Nanobody substitutions against an SSI family serine proteinase inhibitor

The target was a serine proteinase inhibitor of the SSI family from Streptosporangiaceae, possibly one domain of the full protein. The site combined a stretch of strand with nearby loops and helical residues.

Target sequence: MKARTKSLVVTVARGEAGTKPQRFALLSCSSALGTHPAPGKACPMLEKAGGDPANLQPDPAVACPMLFDPVTVTASGIWNDAYVRFEHTYGNACQLRAMTGAIFAF

Starting nanobody (VHH, 113 residues): DVQLQASGGGSVQAGGSLRLSCVASQNISPRDLVGWYRQVPGSQRERVALIGDGVAYYAGSVEGRFTISRDNAKNSIYLQMNNLKPEDSAVYYCRALTSSSYWGQGTQVTVSS

This is the structural model for those sequences.
């Protein structure tokens, strides 16, 4: 019997730092519990990335403006037997969506 | 933590050019935003140019005159500054927006009319 926890607290903050986020969600990919609005879209992306958002691949079909309006996201929690800690600043919300899909779309 | 060292500043007449360099102490992911800020004494640092994951962002006041580039093999970030104006005079700083980033030492740029 293998019980595998795949749960991340995900946050979105305006600006260049992930402190004091304006939005957050619990994303569970190992249970039906959580607050994320679209785990069915987000979880497959995380599975492909091995639970590490640093390994996500951008959507090549998305074109984004070159406006700098930074957004910083964090993800932390447990993915199988590993502690996940991720923080990254994207140049704007379009870039965030292009790089991470539904994971931070809440 | 990543340490960043900026260089290449100097004095130049308006219309001239300078190329700034910044060397990081460690590899910085190509996806992480890195780039340049500037500060005039008594003011907050302002964003000048940033680059990450193949996308470059410029302040409106420098767009078309400045070009940011990055050499990941050398852990280096560059700012080519053309058609310099007196209002470009400032201390220029480089920074990487990582979870443990901090400001490097600045380099003075002085543009005389």
């Amino acid at each position: 019997m293998k019980a595998r926890t795949k749960s991340l607290v995900v946050t979105v903050a305006r600006g260049e730092a992930g402190t004091k986020p304006q939005r957050f969600a619990l994303l569970s990919c190992s249970s039906a519990l959580g607050t994320h609005p679209a785990p069915g879209k987000a979880c497959p992306m995380l599975e492909k990335a091995g639970g590490d958002p640093a390994n996500l691949q951008p959507d090549p079909a998305v074109a984004c403006p070159m406006l700098f309006d930074p957004v910083t996201v964090t993800a932390s929690g447990i993915w199988n037997d590993a502690y996940v800690r991720f923080e990254h600043t994207y140049g704007n919300a379009c870039q965030l969506r292009a790089m991470t899909g539904a994971i931070f779309a809440f | 933590d990543v340490q960043l060292q900026a260089s290449g500043g100097g004095s130049v007449q308006a219309g001239g050019s300078l190329r700034l360099s910044c060397v990081a102490s460690q590899n910085i992911s190509p996806r992480d935003l890195v780039g340049w800020y500037r500060q005039v004494p008594g003011s907050q640092r302002e964003r000048v140019a940033l680059i990450g994951d193949g996308v470059a962002y410029y302040a409106g006041s420098v767009e078309g005159r400045f070009t940011i580039s990055r050499d990941n093999a050398k852990n280096s970030i560059y700012l080519q500054m053309n058609n310099l104006k007196p209002e470009d005079s400032a201390v220029y700083y480089c920074r990487a927006l990582t979870s443990s980033s901090y400001w490097g030492q600045g380099t003075q740029v002085t543009v005389s009319s």

On the target, the site comprised strand residues E87, H88, T89 and Y90, loop residues G15, E16, M66, L67, F68, P70, G91 and N92, and helix residues A54, Q95 and M99. Numbering is sequential along each chain and follows no antibody scheme. All structures were predicted, and the binding outcomes were computed from their interfaces rather than measured. Each variant carried substitutions in the nanobody and was compared with the parent sequence, the best design up to that point.

The first variant, Y57L, replaced a CDR2 tyrosine that lay against target M66, L67, F68 and G91. Predicted affinity fell sharply, and the tyrosine was kept. The nanobody could no longer be placed reliably, suggesting that leucine could not cover this largely nonpolar patch as the broad ring had.

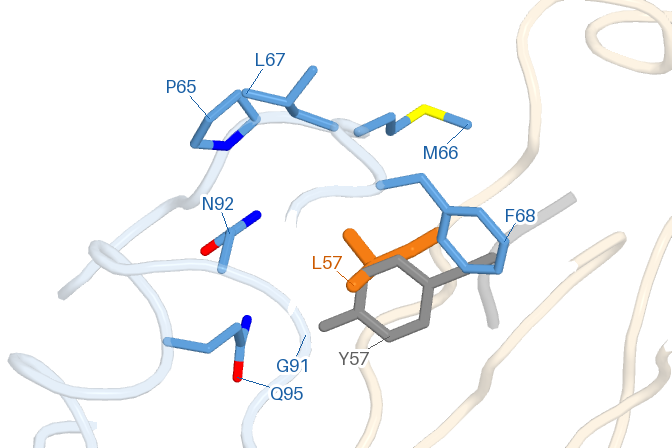
Y57L near target M66, L67, F68 and G91, with the old side chain gray, the new one orange and target residues blue. Throughout, dashed lines are the polar contacts of just the one model drawn; some don't hold up in repeat predictions, and the text doesn't count them.

D32K+Y57W changed a CDR1 aspartate that hydrogen-bonded to target H88 and enlarged the ring resting on the target's M66 to F68 loop. The calculation strongly disfavored the pair, which was dropped. No dependable binding mode emerged. The bulkier ring or the reversed charge could have been responsible.

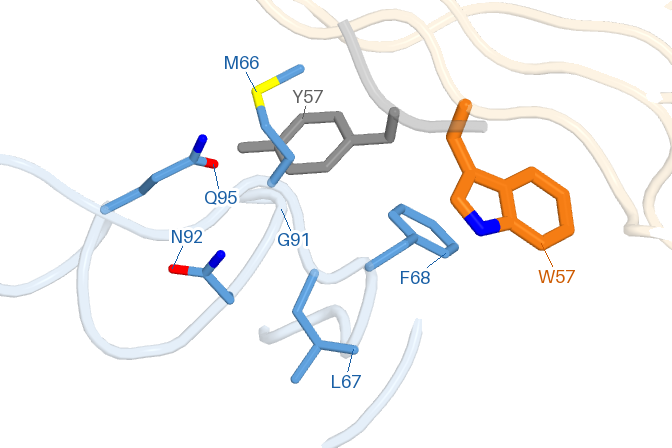
Y57W beside target M66, L67, F68 and G91.

L50F+Y58W+T98D altered a CDR2 leucine that touched target F68, along with two residues that had no consistent target contact. Computed binding went up, and this became the parent sequence. F50 stayed against target F68, while W58 leaned on target M66 and formed backbone-to-backbone hydrogen bonds with M66 and F68. In CDR3, D98 rested on target H88 and hydrogen-bonded to it and to T89, including the T89 backbone.

Elsewhere, binder R47 reached target P70 and binder Y57 reached target Q95. The nanobody lost the R31 backbone hydrogen bond to target H88, the D53 contact with target M99 and the R95 salt bridge to target E16. Aromatic packing and the new hydrogen bonds plausibly outweighed those losses, though this variant alone could not apportion the credit.

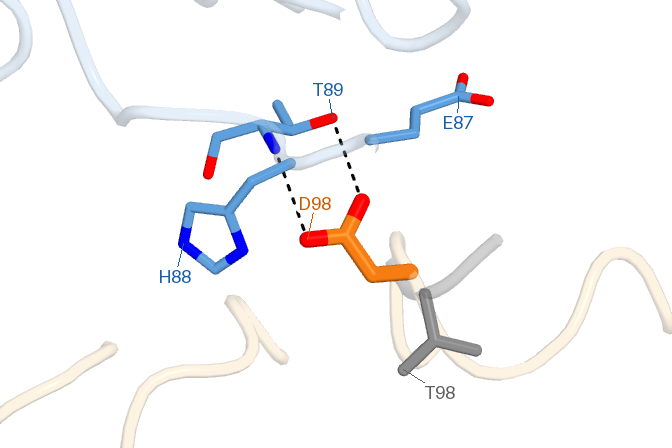
T98D beside target E87, H88 and T89.

F50N put a small polar amide in place of the ring that met target F68. Predicted affinity was far lower, so F50 stayed. The modelled complex became uncertain, probably because asparagine offered little nonpolar surface to the target's ring.

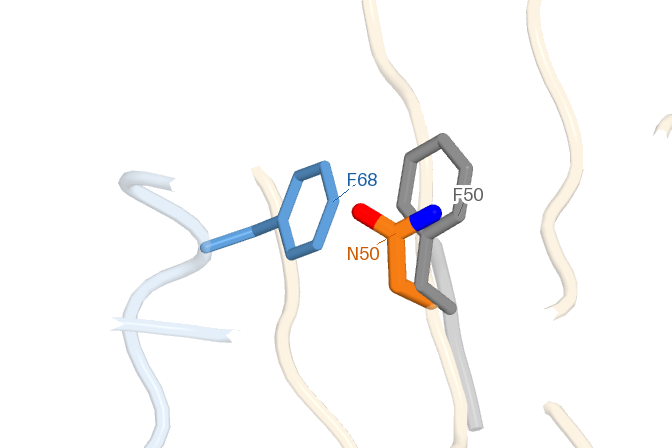
F50N laid onto the parent's pose, with target F68.

R31S+F50Y+D98G removed an arginine that hydrogen-bonded to the backbone of target A54, added a hydroxyl to the ring facing target F68, and deleted the side chain at target H88 and T89. It came out far behind in the prediction and was set aside. With no trustworthy structure, lost hydrogen bonds could not be separated from the possible cost of burying a hydroxyl.

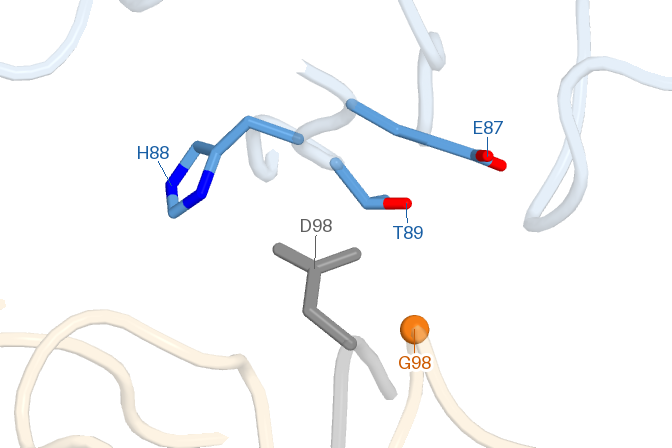
D98G with target E87, H88 and T89.

W58L exchanged the tryptophan that lay on target M66 and paired with the backbone of M66 and F68. Computed binding went down, and W58 was retained. The leucine only grazed target M66, the backbone hydrogen bonds disappeared, and binder Y57 lost touch with target Q95. Since leucine has the same backbone groups, the large ring had probably helped hold the two chains in register.

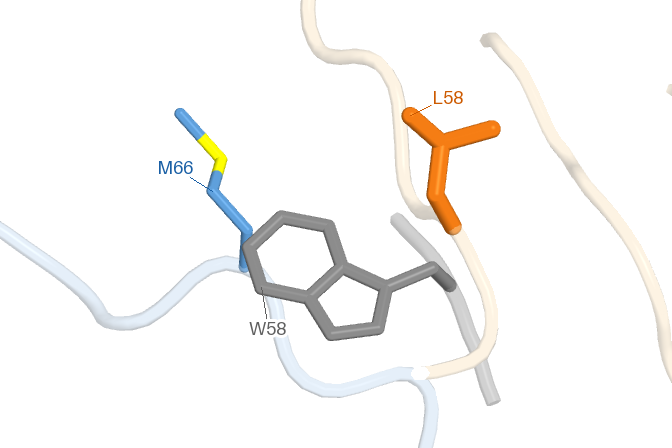
W58L next to target M66.

A56G+Y57D+W58I changed a continuous stretch of CDR2. A56 had brushed target M66, Y57 had covered the target's M66 to F68 loop, G91 and Q95, and W58 had paired with that loop's backbone. Predicted affinity fell steeply, leaving the parent sequence in place. No clear docking arrangement was found, as might follow from removing both rings and bringing a charge to a nonpolar patch.

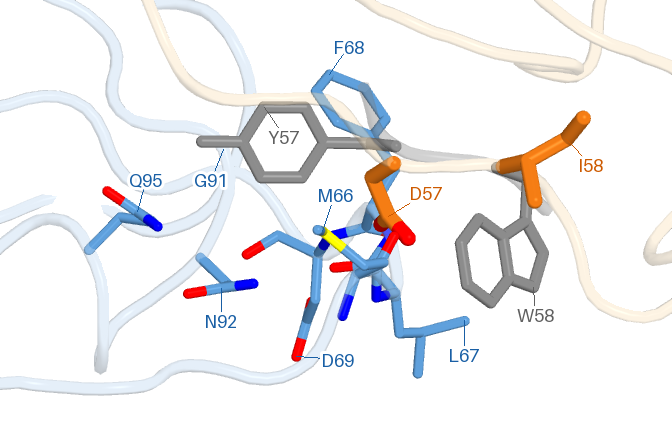
Y57D and W58I overlaid on the parent's pose, near target M66, L67, F68 and Q95.

F50L returned the residue against target F68 to its original leucine. The reversion was heavily disfavored by the calculation and was discarded. Its position on the target was uncertain, which suggested that ring-to-ring packing mattered here. The starting design had docked with leucine, however, and the contacts did not explain why this background tolerated it so poorly.

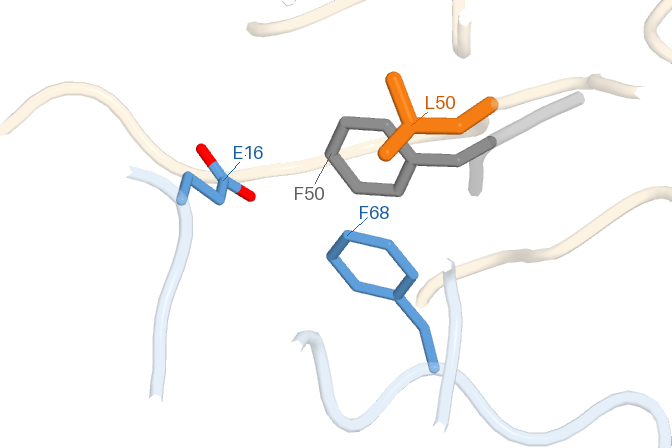
F50L with target E16 and F68.

V55F+W58R+L97D replaced a valine that skimmed target Q95, the tryptophan on target M66, and a CDR3 leucine that lay against target E16 and T89. Computed binding went far down, and none was kept. The prediction settled on no reliable complex. Aspartate may have been repelled by target E16, and losing W58 had already proved costly by itself.

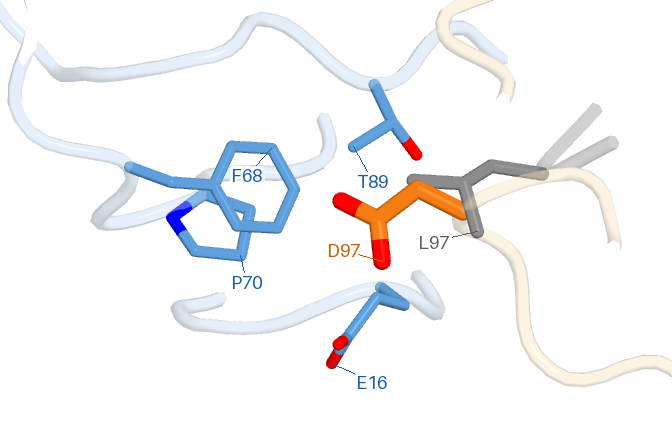
L97D placed on the parent's pose, among target E16, F68, P70 and T89.

Y57G+D98N stripped away the ring spanning the target's M66 to F68 loop, G91 and Q95, and neutralized the aspartate at target H88 and T89. The parent sequence stayed far ahead in the prediction. The variant lacked a well-defined placement. Losing the whole ring seemed a likelier cause than the modest change to an amide, although neither was isolated.

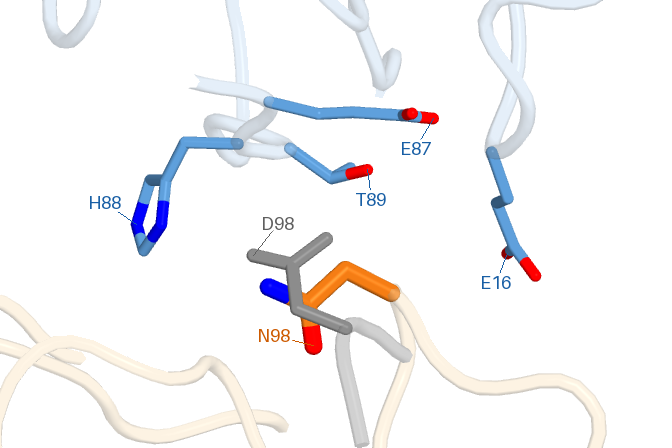
D98N near target E16, E87, H88 and T89.

L33I+Y57T+D98V put beta-branched residues at the CDR1 contact with target T89 and Y90, the tyrosine's patch around target F68, and the hydrogen-bonding position at target H88 and T89. Predicted affinity was much lower, and the set was dropped. The contacts could not be read with confidence, but threonine was probably too short to stand in for tyrosine.

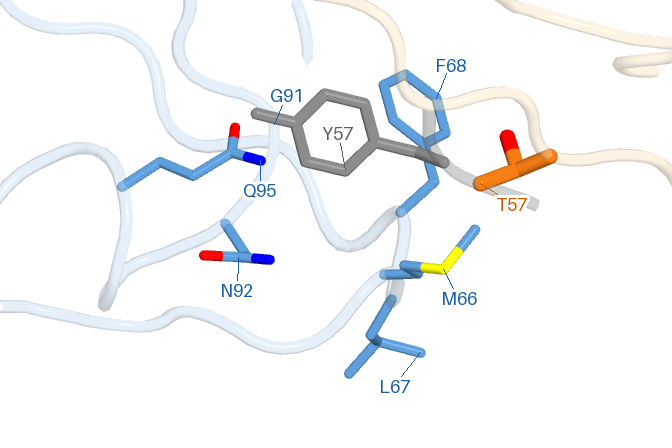
Y57T facing target M66, L67, F68, G91 and Q95.

D53L+V55I made two CDR2 residues more hydrophobic, where they had lightly touched target M99 and Q95, respectively. Predicted affinity rose, and both entered the parent sequence. The new side chains still only brushed the same residues, and binder D98 lost a hydrogen bond to target T89 while keeping the one to its backbone. Leucine may have suited a neighboring methionine better than aspartate had, but the contacts did not account for the gain.

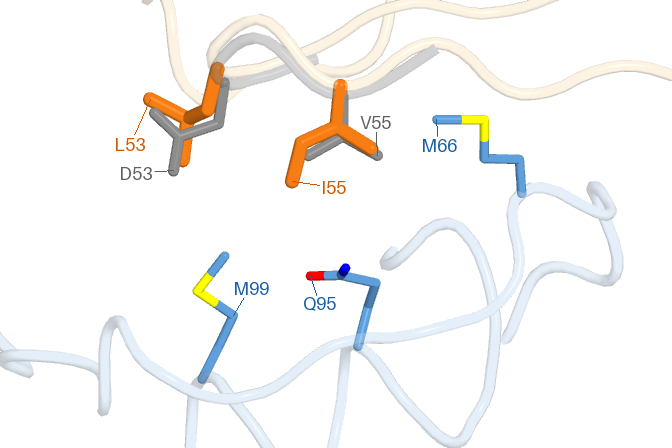
D53L and V55I with target M66, Q95 and M99.

R31T+L33S+Y57I shortened the CDR1 residues that reached the target's A54 backbone and its T89 and Y90, and replaced the ring on target M66, F68, G91 and Q95. This variant fell far behind in the prediction and was not carried forward. It gave no convincing complex, perhaps because contacts in CDR1 and CDR2 were weakened together.

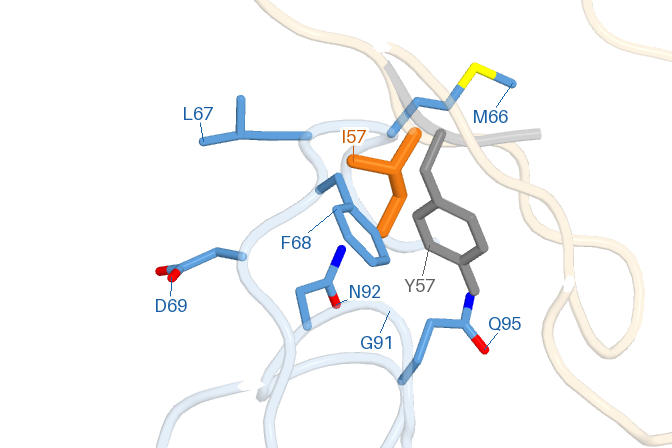
Y57I superimposed on the parent's pose, by target M66, F68, G91 and Q95.

F50H+I55V+Y57F placed a more polar ring at the contact with target F68, restored valine near target Q95, and took the hydroxyl off the tyrosine lying on target M66, F68, G91 and Q95. Computed binding dropped sharply, so the parent sequence stood. The binding mode was unresolved. Rings at both 50 and 57 were evidently not enough, though the role of the hydroxyl remained open.

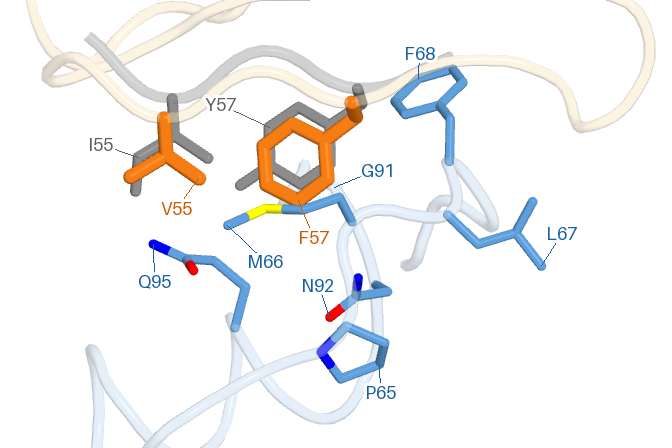
Y57F and I55V near target M66, F68, G91 and Q95.

F50L+L97I+D98T changed the ring on target F68, the leucine now touching target E16, F68 and T89, and the aspartate bonded to target H88 and the T89 backbone. The calculation strongly disfavored it, and it was discarded. No reliable placement was obtained. F50L had been damaging alone and may have sufficed here, so little could be inferred about the CDR3 substitutions.

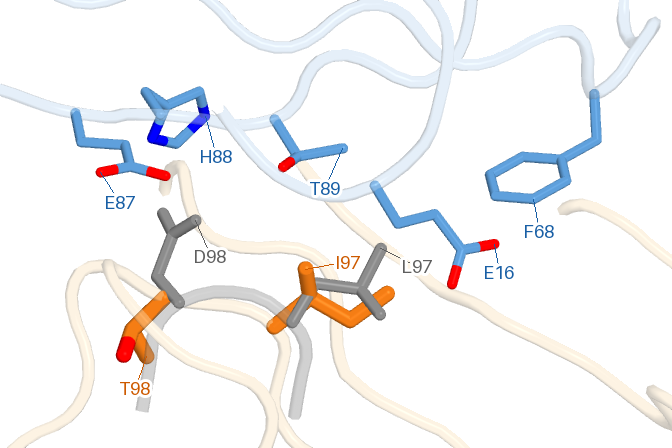
L97I and D98T with target E16, F68, H88 and T89.

L53Y put an aromatic side chain where leucine had just reached target M99. Predicted affinity was lower, and L53 remained. The tyrosine made fuller contact with target M99, and binder L33 gained contact with target F68, so added contact did not guarantee a better prediction. The ring's bulk or its hydroxyl may have carried a cost that the contacts did not reveal.

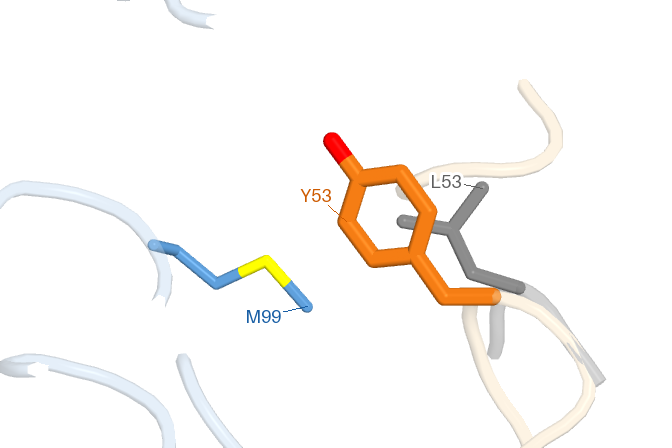
L53Y beside target M99.

L53F+Y57N enlarged the residue at the edge of target M99 and swapped the tyrosine on target M66, F68, G91 and Q95 for a small amide. Computed binding went down steeply, and neither was adopted. The nanobody's orientation was uncertain, as in every variant that had replaced Y57, making that substitution the likelier cause.

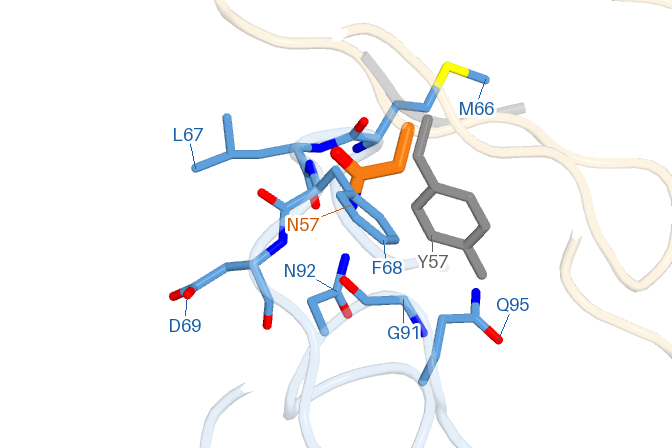
Y57N laid over the parent's pose, with target M66, F68, G91 and Q95.

D32I replaced the CDR1 aspartate, by then only in glancing contact with target H88, with a branched hydrophobic residue. It came out ahead in the prediction and was kept. The isoleucine also only grazed target H88, while binder D98 lost its contacts with H88 and its hydrogen bond to the target's T89 backbone. These changes did not explain the gain, though removing a poorly paired charge may have helped.

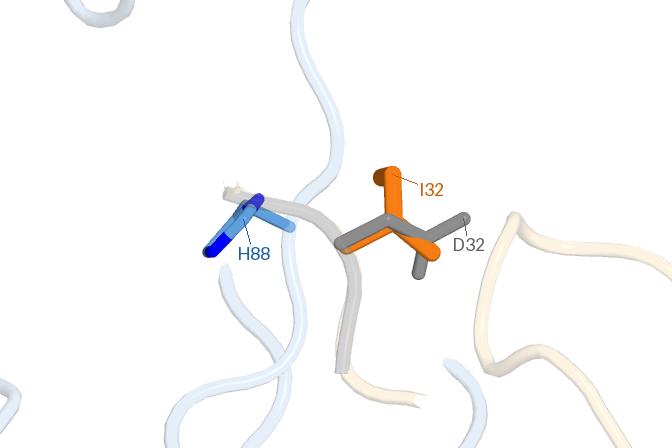
D32I next to target H88.

The best design overall was this last variant, which carried D32I+L50F+D53L+V55I+Y58W+T98D. Its predicted affinity was far higher than that of the starting nanobody, and its interface was modelled with confidence.

Final sequence: DVQLQASGGGSVQAGGSLRLSCVASQNISPRILVGWYRQVPGSQRERVAFIGLGIAYWAGSVEGRFTISRDNAKNSIYLQMNNLKPEDSAVYYCRALDSSSYWGQGTQVTVSS

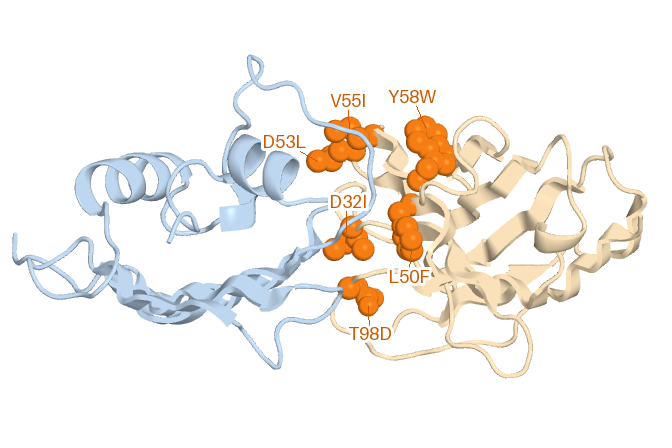
The whole final complex, with the target pale blue, the nanobody pale orange and side chains that differ from the start as orange spheres.

The predictions favored a binder with aromatic CDR2 side chains at the target's M66 to F68 loop: F50 against target F68, Y57 across target F68, G91 and Q95, and W58 where the backbones paired. Single substitutions supported each of these. Around them in the final model, binder L33 lay on target T89 and Y90, and binder L97 on target E16, F68 and T89. Target E16 had polar partners in the nanobody framework, a hydrogen bond from Y37 and a salt bridge from R47, although neither position was varied. Along the target strand, H88 hydrogen-bonded to the backbone of binder R31, and E87 to binder S99.

At the rim, the calculation favored isoleucine over aspartate at binder position 32, and leucine and isoleucine together at 53 and 55. Binder D98 was retained but ended without steady contacts, so its value was uncertain. The predictions argued against smaller or aliphatic residues at 50, 57 and 58, a polar amide at 50, and tyrosine at 53. Charges introduced at 57, 58 or 97 also appeared in strongly disfavored variants, though always alongside other substitutions.